# Side-chain swaps in a minibinder against an AAA domain-containing protein

The target was an AAA domain-containing protein from Hyphomicrobiales.

Target sequence: MTPKPTLVKTGSTAPLKNVAACLDVANRIIARPPGVDGLGVFFGPSGYGKSKASLFLQNKLDAIYVEVFDFWTRKLFVEALLAELEVAPRGTIGAMMQQAIRLLKDAPNRLLIIDEADKLVDKNMIELVRDIYKGAKIPVLLVGEERLPEKLAQYERCENRVTAFGMANPCDVGDARVLGQLYQPQLEIADDLLGHIVSETRGVASRIVTTLAEVGQFCRTHGHTAIDKSAYSGAVFTGRPPRRGR

Starting binder sequence: SEEARRDRQRLNELFFELRDLVDNGASEEEIRAVFLQILALVERMIEKGTLNPGFYDIAINTYDDLMEAKYGQ

Predicted complex (target, then binder):
């Protein structure tokens, strides 16, 4: 029996805001009304935690997750899709495509997540996604960078299937607290330090995580189990290169 | 993660290098050396859980396709 995806409330703890936003788009295309197409787009700047949100959804919803590589061809995309469906990729691209569509069709409410979807658009490969959707009628979430919706506009047949959008936003202090608990569970990090980190990183999740690793190392070196802004003398990773000069 | 991002970038570089070597008629030994680096990286990424285990076979298929396209095998 193929499990039916549900409109599941995420667990007992507050999720990262971008995880919640990603889940909202996914739920909208899964629970779409009859006659509404099921492509969704979750997009935003690099480093905002889109891939982490997508992987959370993969685990929570038992979704199929495909992350596109720069070197991929049409054949490699279809092979990777079959690998995620736990089928050895064999035969012509056409045969493999039909097999993937049949497998996906057997689970019509199972979400397919395509991360780094910009790379399919840039390579003129996004029509493969339209073909999969036509054949399988499953919900498909495209995850990409800030310009993904603009790029999709060039492909009217695919764009016309998009019925939900979500944007990844900068992290706030609440998000930084969740990240601190996740990556530095041994530390009590005060909100004034978390606020400082959010401000200096401009809420970029990857920079916050990098800085939390630095905070962890600082605390191990100095024997701290709790840390606030005044006690932390280490760097905050802003993403700006070091400046020459004074 | 940062390590995962670096691994993905390195894998991209190795696959592009492989294609360049085949396209430029490099020796079989040279081509195979890059292919073995690809397999080693793929294996490490699979062990870390950052790449689907099926990518081992995908890497082999890619190598075979490149060699077949160039040499008709």
């Amino acid at each position: 029996m193929t499990p039916k995806p549900t409109l599941v409330k995420t667990g007992s703890t507050a999720p990262l805001k971008n995880v919640a936003a990603c889940l909202d788009v996914a739920n909208r295309i899964i629970a779409r009304p009859p006659g509404v197409d099921g492509l969704g787009v979750f997009f935003g700047p690099s480093g905002y935690g889109k891939s982490k949100a997508s992987l959370f959804l993969q685990n929570k919803l038992d979704a199929i997750y495909v992350e596109v590589f720069d070197f991929w061809t049409r054949k490699l995309f279809v092979e990777a899709l079959l690998a995620e469906l736990e089928v050895a990729p064999r035969g012509t691209i056409g045969a493999m495509m039909q097999q993937a569509i049949r497998l996906l069709k057997d689970a019509p409410n199972r979400l397919l997540i395509i991360d780094e979807a910009d790379k399919l658009v840039d390579k003129n490969m996004i029509e493969l996604v339209r073909d999969i959707y036509k054949g399988a009628k499953i919900p498909v979430l495209l995850v990409g960078e800030e310009r993904l919706p603009e790029k999709l506009a060039q492909y009217e047949r695919c764009e016309n299937r998009v019925t939900a959008f979500g944007m990844a936003n900068p992290c706030d202090v609440g998000d930084a607290r969740v990240l601190g608990q996740l990556y530095q569970p041994q530390l009590e990090i005060a909100d004034d330090l978390l606020g400082h980190i959010v401000s200096e990183t401009r809420g970029v999740a990857s920079r916050i995580v990098t800085t939390l690793a630095e905070v962890g190392q600082f605390c191990r070196t100095h024997g701290h189990t709790a840390i606030d802004k005044s006690a932390y003398s280490g760097a905050v990773f802003t993403g700006r290169p070091p400046r020459r000069g004074r | 993660s940062e390590e995962a991002r670096r691994d993905r970038q390195r894998l991209n570089e190795l696959f592009f290098e492989l294609r360049d070597l085949v396209d430029n008629g490099a020796s079989e030994e040279e081509i195979r050396a890059v292919f073995l680096q690809i397999l080693a990286l793929v294996e490490r990424m699979i062990e870390k859980g950052t790449l689907n285990p099926g990518f081992y076979d995908i890497a082999i298929n890619t190598y075979d396709d490149l060699m077949e396209a160039k040499y008709g095998q």

Nothing was measured in a laboratory: every structure and every outcome below is a computed prediction.

1. In the F15I variant, the binder's predicted hold on the target was much weaker. F15, in the binder's first helix, had packed against target F71, and with isoleucine there the complex could not be modelled reliably. A short, branched side chain probably could not replace the broad face of an aromatic ring. The starting design remained the running best.

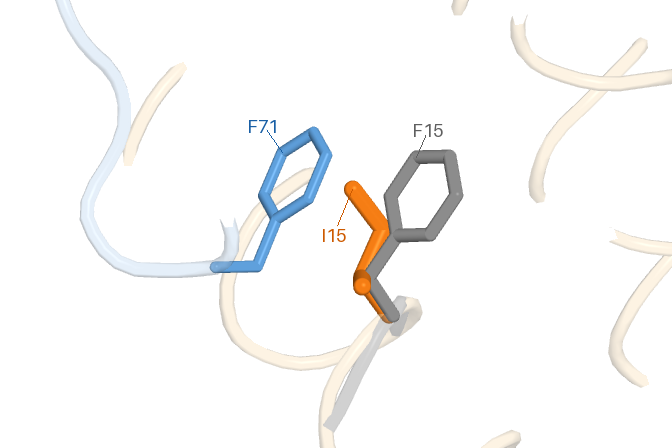
F15I overlaid on the earlier design's pose beside target F71, with the old side chain gray, the new one orange and target residues blue. Each close-up shows one of several predicted models, with close polar atoms joined by dashes; the text counts only contacts that most of the models share.

2. Incorporating R8Y and I58L was predicted to reduce affinity sharply. R8, in the first helix, had formed a salt bridge with target E67, hydrogen-bonded to the backbone of V68 and packed against E67 and F69. I58, in the third helix, had rested on target E79. No dependable binding arrangement emerged. Losing the positive charge was a plausible cause, but the two swaps could not be separated.

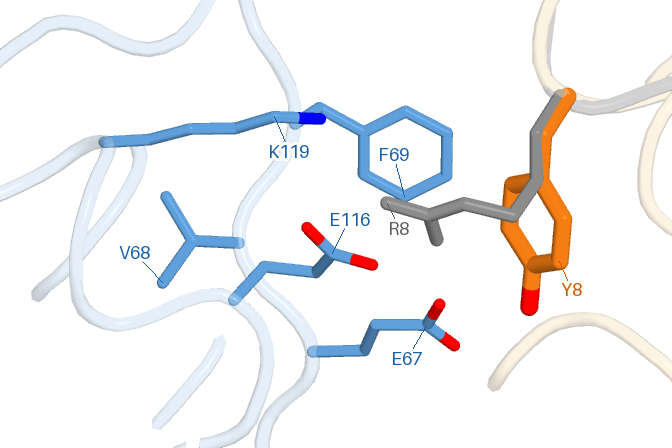
R8Y overlaid on the earlier design's pose, with target E67, V68, F69, E116 and K119.

3. Modelling of F16L placed it far below the running best. F16, in the first helix, had packed against target D70 and F71. Leucine reached only F71, and the binder's loop residue L51 lost contact with target F69. The smaller side chain apparently covered too little of this target loop.

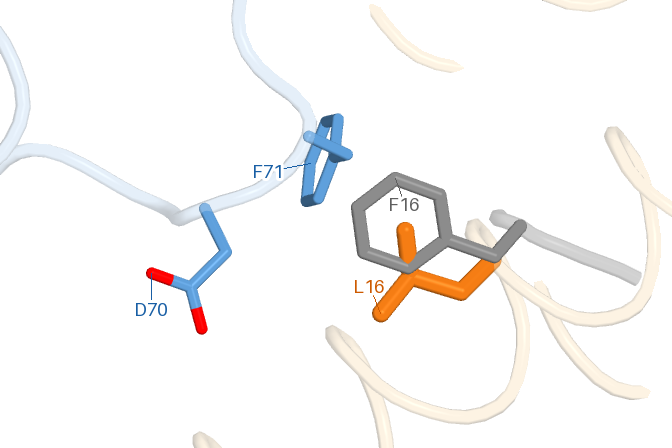
F16L with target D70 and F71.

4. In the presence of R19Q and N52F, predicted binding appeared greatly diminished. R19, in the first helix, had hydrogen-bonded to the backbone of target F71. N52, in a binder loop, had packed against target A83 and E84 and hydrogen-bonded to E84, a bond that a phenylalanine side chain cannot make. The variant's placement was uncertain, and neither swap could be blamed individually.

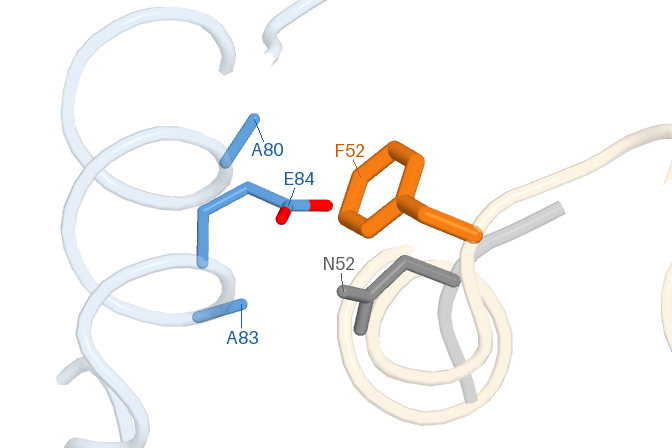
N52F with target A80, A83 and E84.

5. R8K with F15L yielded a binder predicted to grip the target far less firmly than the running best. Lysine kept the charge that had faced target E67 but lacked arginine's flat, multi-donor guanidinium group. Leucine removed the ring that had met target F71. Either loss might explain why no reliable complex was found.

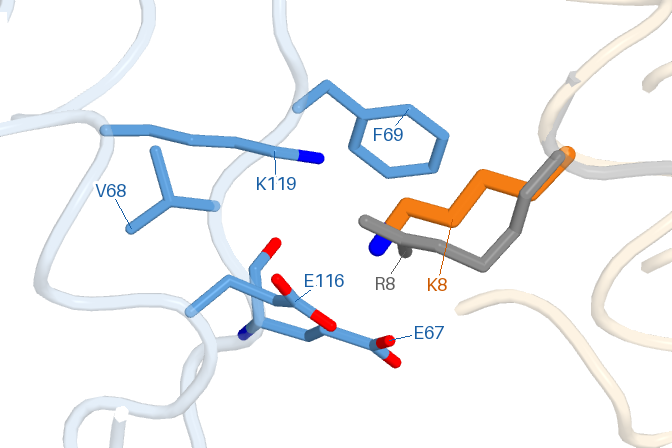
R8K overlaid on the earlier design's pose, with target E67, V68, F69, E116 and K119.

6. For the F16N variant, the computed verdict was strongly detrimental. A small polar amide replaced the ring that had covered target D70 and F71, and the binder could not be positioned with confidence. Together with F16L, this suggested that position 16 needed a large aromatic surface.

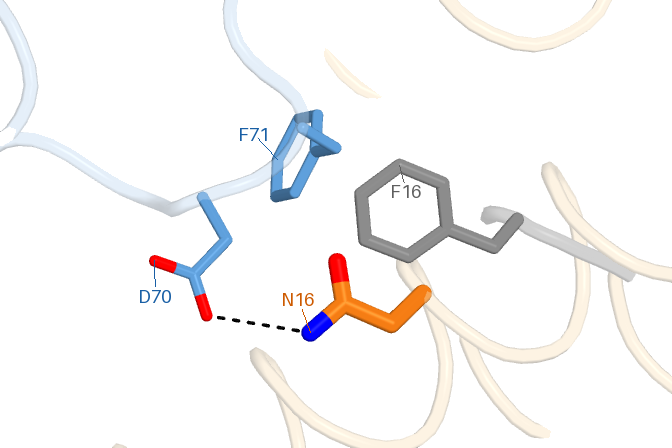
F16N with target D70 and F71.

7. In the R8F variant, the binder's modelled hold was much weaker. Phenylalanine offered bulk but could reproduce neither the salt bridge to target E67 nor the hydrogen bond to the V68 backbone, and no trustworthy arrangement resulted. Replacing R8 was thus damaging even without a second swap, probably because its polar contacts helped locate the helix.

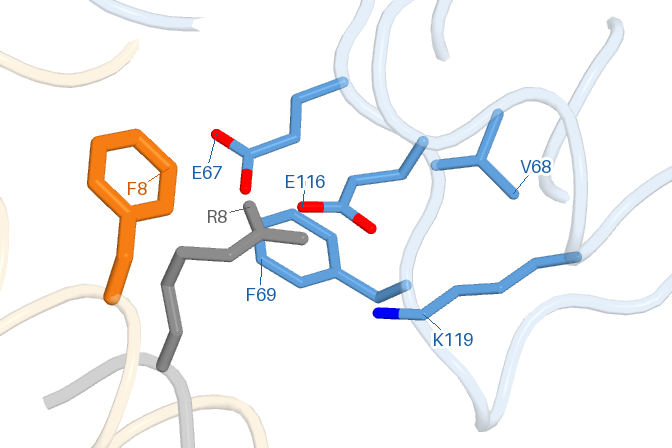
R8F with target E67, V68, F69, E116 and K119.

8. Incorporating N61E was expected to reduce affinity severely. N61, in the third helix, had only grazed target E79 and P89. Glutamate gained a salt bridge to target K75 but brought its negative charge close to E79, while binder N52 stopped packing against target E84. Repulsion may have outweighed the new ion pair, especially as binder D65 had already paired with K75.

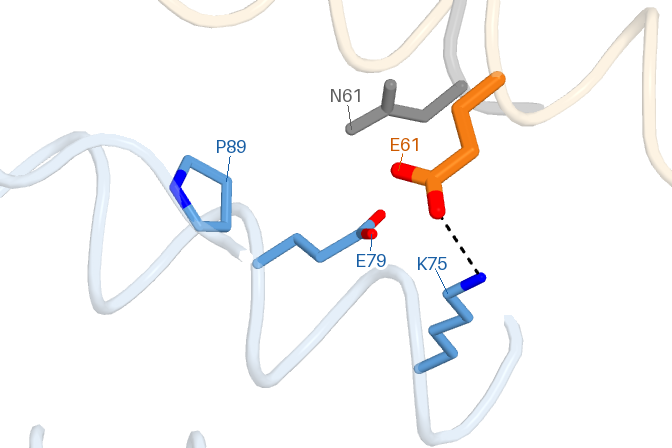
N61E with target K75, E79 and P89.

9. Modelling of F15Y placed it above the running best. Tyrosine packed against target F71 as phenylalanine had, preserving the ring that isoleucine and leucine lacked. Its hydroxyl made no evident new bond to the target, so the contacts did not explain the gain. This variant became the running best.

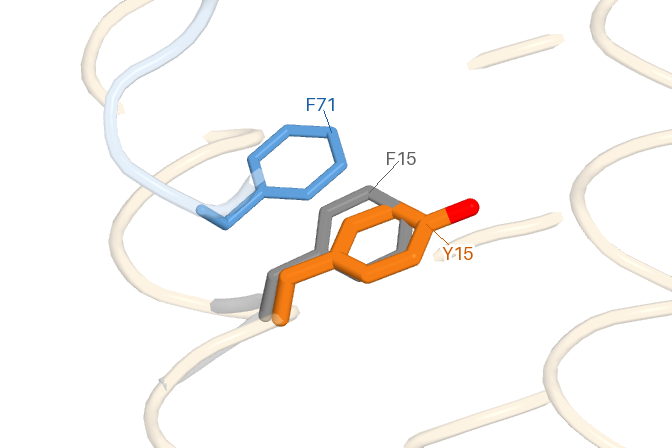
F15Y with target F71.

10. In the presence of N12D and F55M, predicted binding appeared enhanced. In the running best, N12 of the first helix had hydrogen-bonded to the side chain and backbone of target D70 and packed against D70 and F71. Aspartate bonded to the backbones of both and kept the packing on D70, though it placed like charges close together. In the third helix, F55 had packed against target W72 and A80, whereas methionine met only A80. Binder N61 also lost a hydrogen bond to target E79. The added backbone bond may have helped, but neither swap could be credited alone. Both were carried forward.

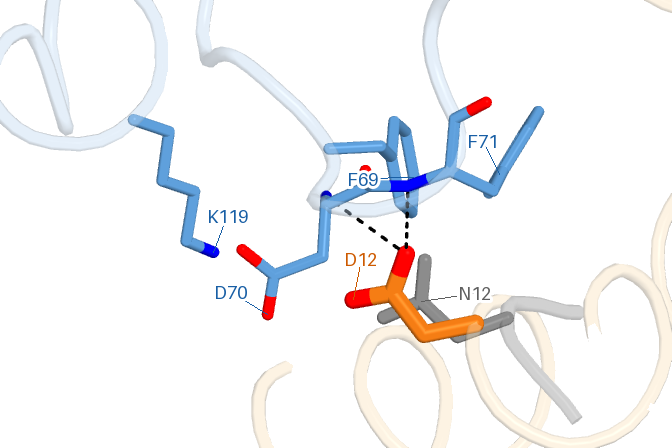
N12D with target F69, D70, F71 and K119.

11. R19F yielded a binder predicted to grip the target more firmly than the running best. Arginine's hydrogen bond to the backbone of target F71 disappeared, and phenylalanine merely brushed target F71 and L76. That bond was evidently dispensable here. A nonpolar ring may have suited these hydrophobic neighbours, but such light contact explained little. The swap joined the running best.

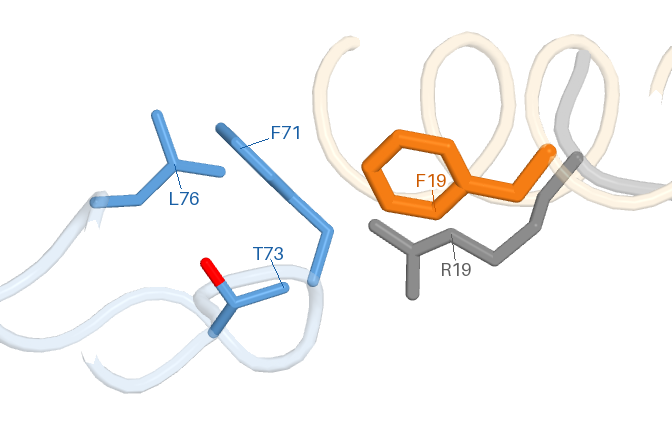
R19F with target F71, T73 and L76.

12. For the variant with R8L and T62S, the computed verdict was strongly detrimental. R8 had engaged target E67 through a salt bridge and a backbone hydrogen bond, and had packed against E67 and F69. Binder T62, in the third helix, had scarcely reached target L76. No reliable complex was obtained. Given R8F, the missing arginine was the likelier cause, although T62S was not tested alone.

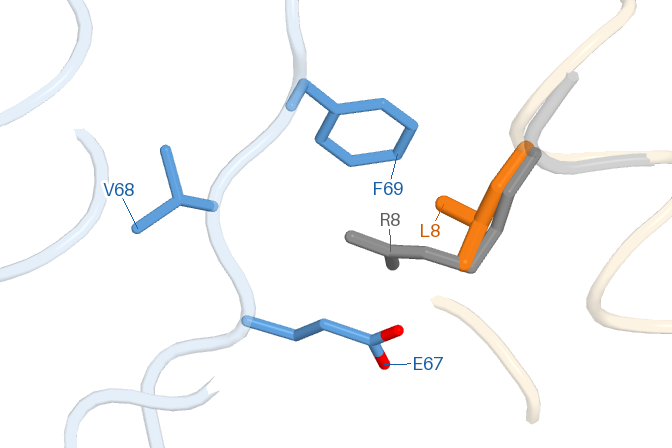
R8L overlaid on the earlier design's pose, with target E67, V68 and F69.

13. In the variant with L11V and N52V, the binder's predicted hold was weaker. In the first helix, V11 still packed against target F69 and F71, as leucine had. V52 kept the packing on target A83 and E84 but lost asparagine's hydrogen bonds to the A83 backbone and to E84. Elsewhere, binder D12 gained contact with target F69, and binder M55 left target A80. The missing hydrogen bonds offered one explanation, though the shorter side chain at position 11 could have contributed.

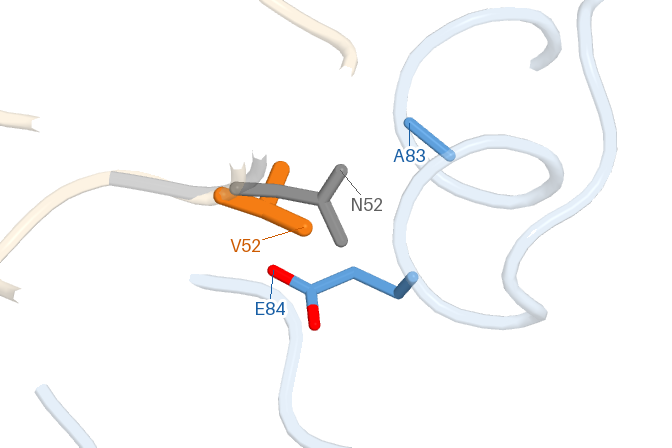
N52V with target A83 and E84.

14. Incorporating R8H was predicted to reduce affinity greatly. Histidine is shorter than arginine and mostly uncharged at neutral pH, making it a poor substitute in the salt bridge with target E67. As with every other replacement of R8, the binder's position on the target became uncertain.

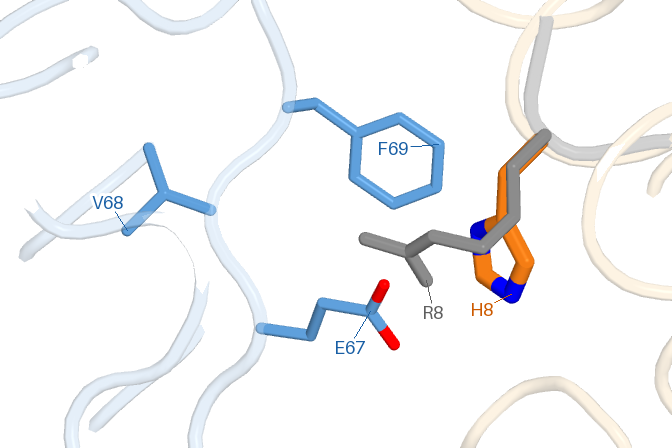
R8H overlaid on the earlier design's pose, with target E67, V68 and F69.

15. Modelling of F16Y placed it about level with the running best. Tyrosine preserved the packing on target D70 and F71 and added hydrogen bonds to the side chain and backbone of D70. The close approach of like charges between binder D12 and target D70 also disappeared. These changes brought no clear benefit, suggesting that the ring was what mattered. F16 was retained.

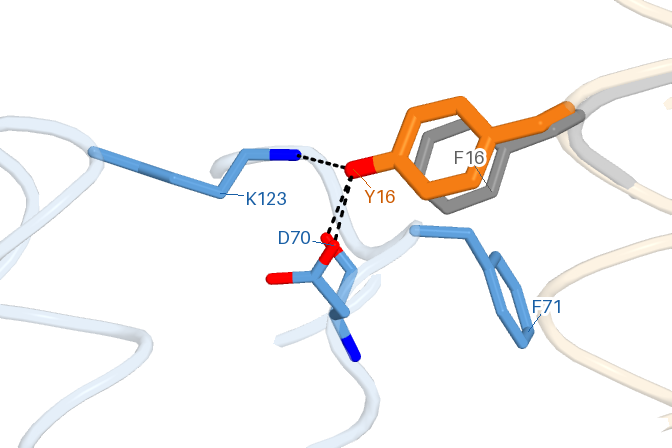
F16Y with target D70, F71 and K123.

16. In the presence of N52M, predicted binding appeared greatly diminished. Methionine packed against target A83 and E84 but made neither of asparagine's hydrogen bonds. Binder R8 lost its bond to the target E67 backbone and came near the like-charged target K119, while binder M55 and I58 lost their packing on target A80 and P89, respectively. This single swap suggested that the polar contacts of N52 helped seat the whole binder.

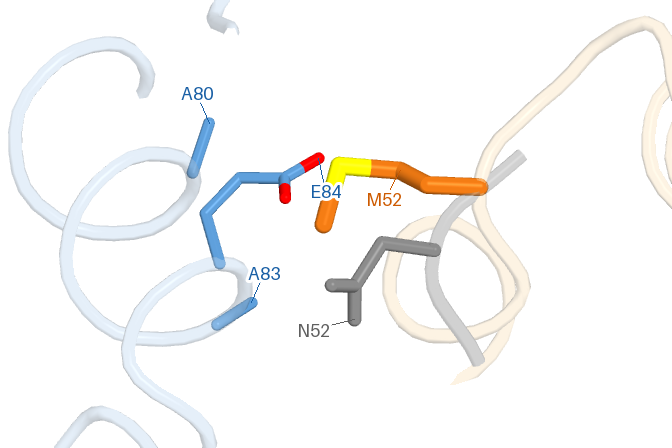
N52M with target A80, A83 and E84.

The best design overall was variant 11, carrying N12D, F15Y, R19F and F55M. Its interface was modelled with confidence, and it was predicted to bind far better than the starting design.

Final binder sequence: SEEARRDRQRLDELYFELFDLVDNGASEEEIRAVFLQILALVERMIEKGTLNPGMYDIAINTYDDLMEAKYGQ

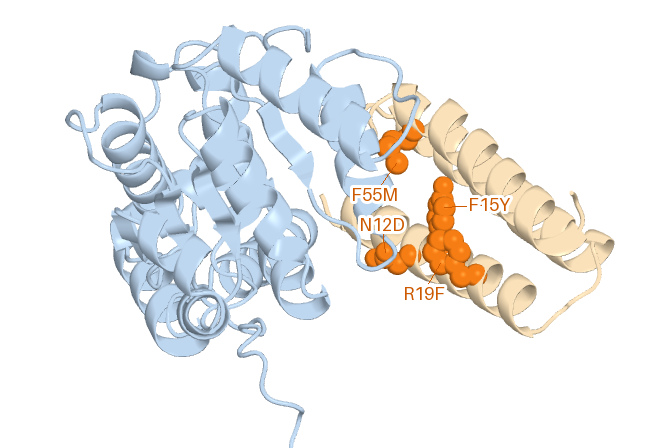
The final complex, with the target pale blue, the binder pale orange and the side chains that differ from the start as orange spheres.

Against this target, the predictions favored a first helix that engaged target residues E67 to F71. Binder position 8 called for arginine opposite target E67. Positions 15 and 16 called for aromatic rings against target F71, with tyrosine preferred at 15 and either phenylalanine or tyrosine at 16. Binder L11 and L51 supplied nonpolar packing on target F69, and phenylalanine was preferred to arginine at 19. Aspartate at 12, bonded to the target backbone, was favored together with methionine at 55, against target A80.

Along the target helix, the predictions favored asparagine at binder position 52, hydrogen-bonded to target A83 and E84. The final design also retained I58 against target E79 and P89, and D65 paired with target K75, though neither was tested alone. The changes to avoid were replacing R8, removing the rings at 15 or 16, making position 52 nonpolar, and placing glutamate at 61 beside target E79.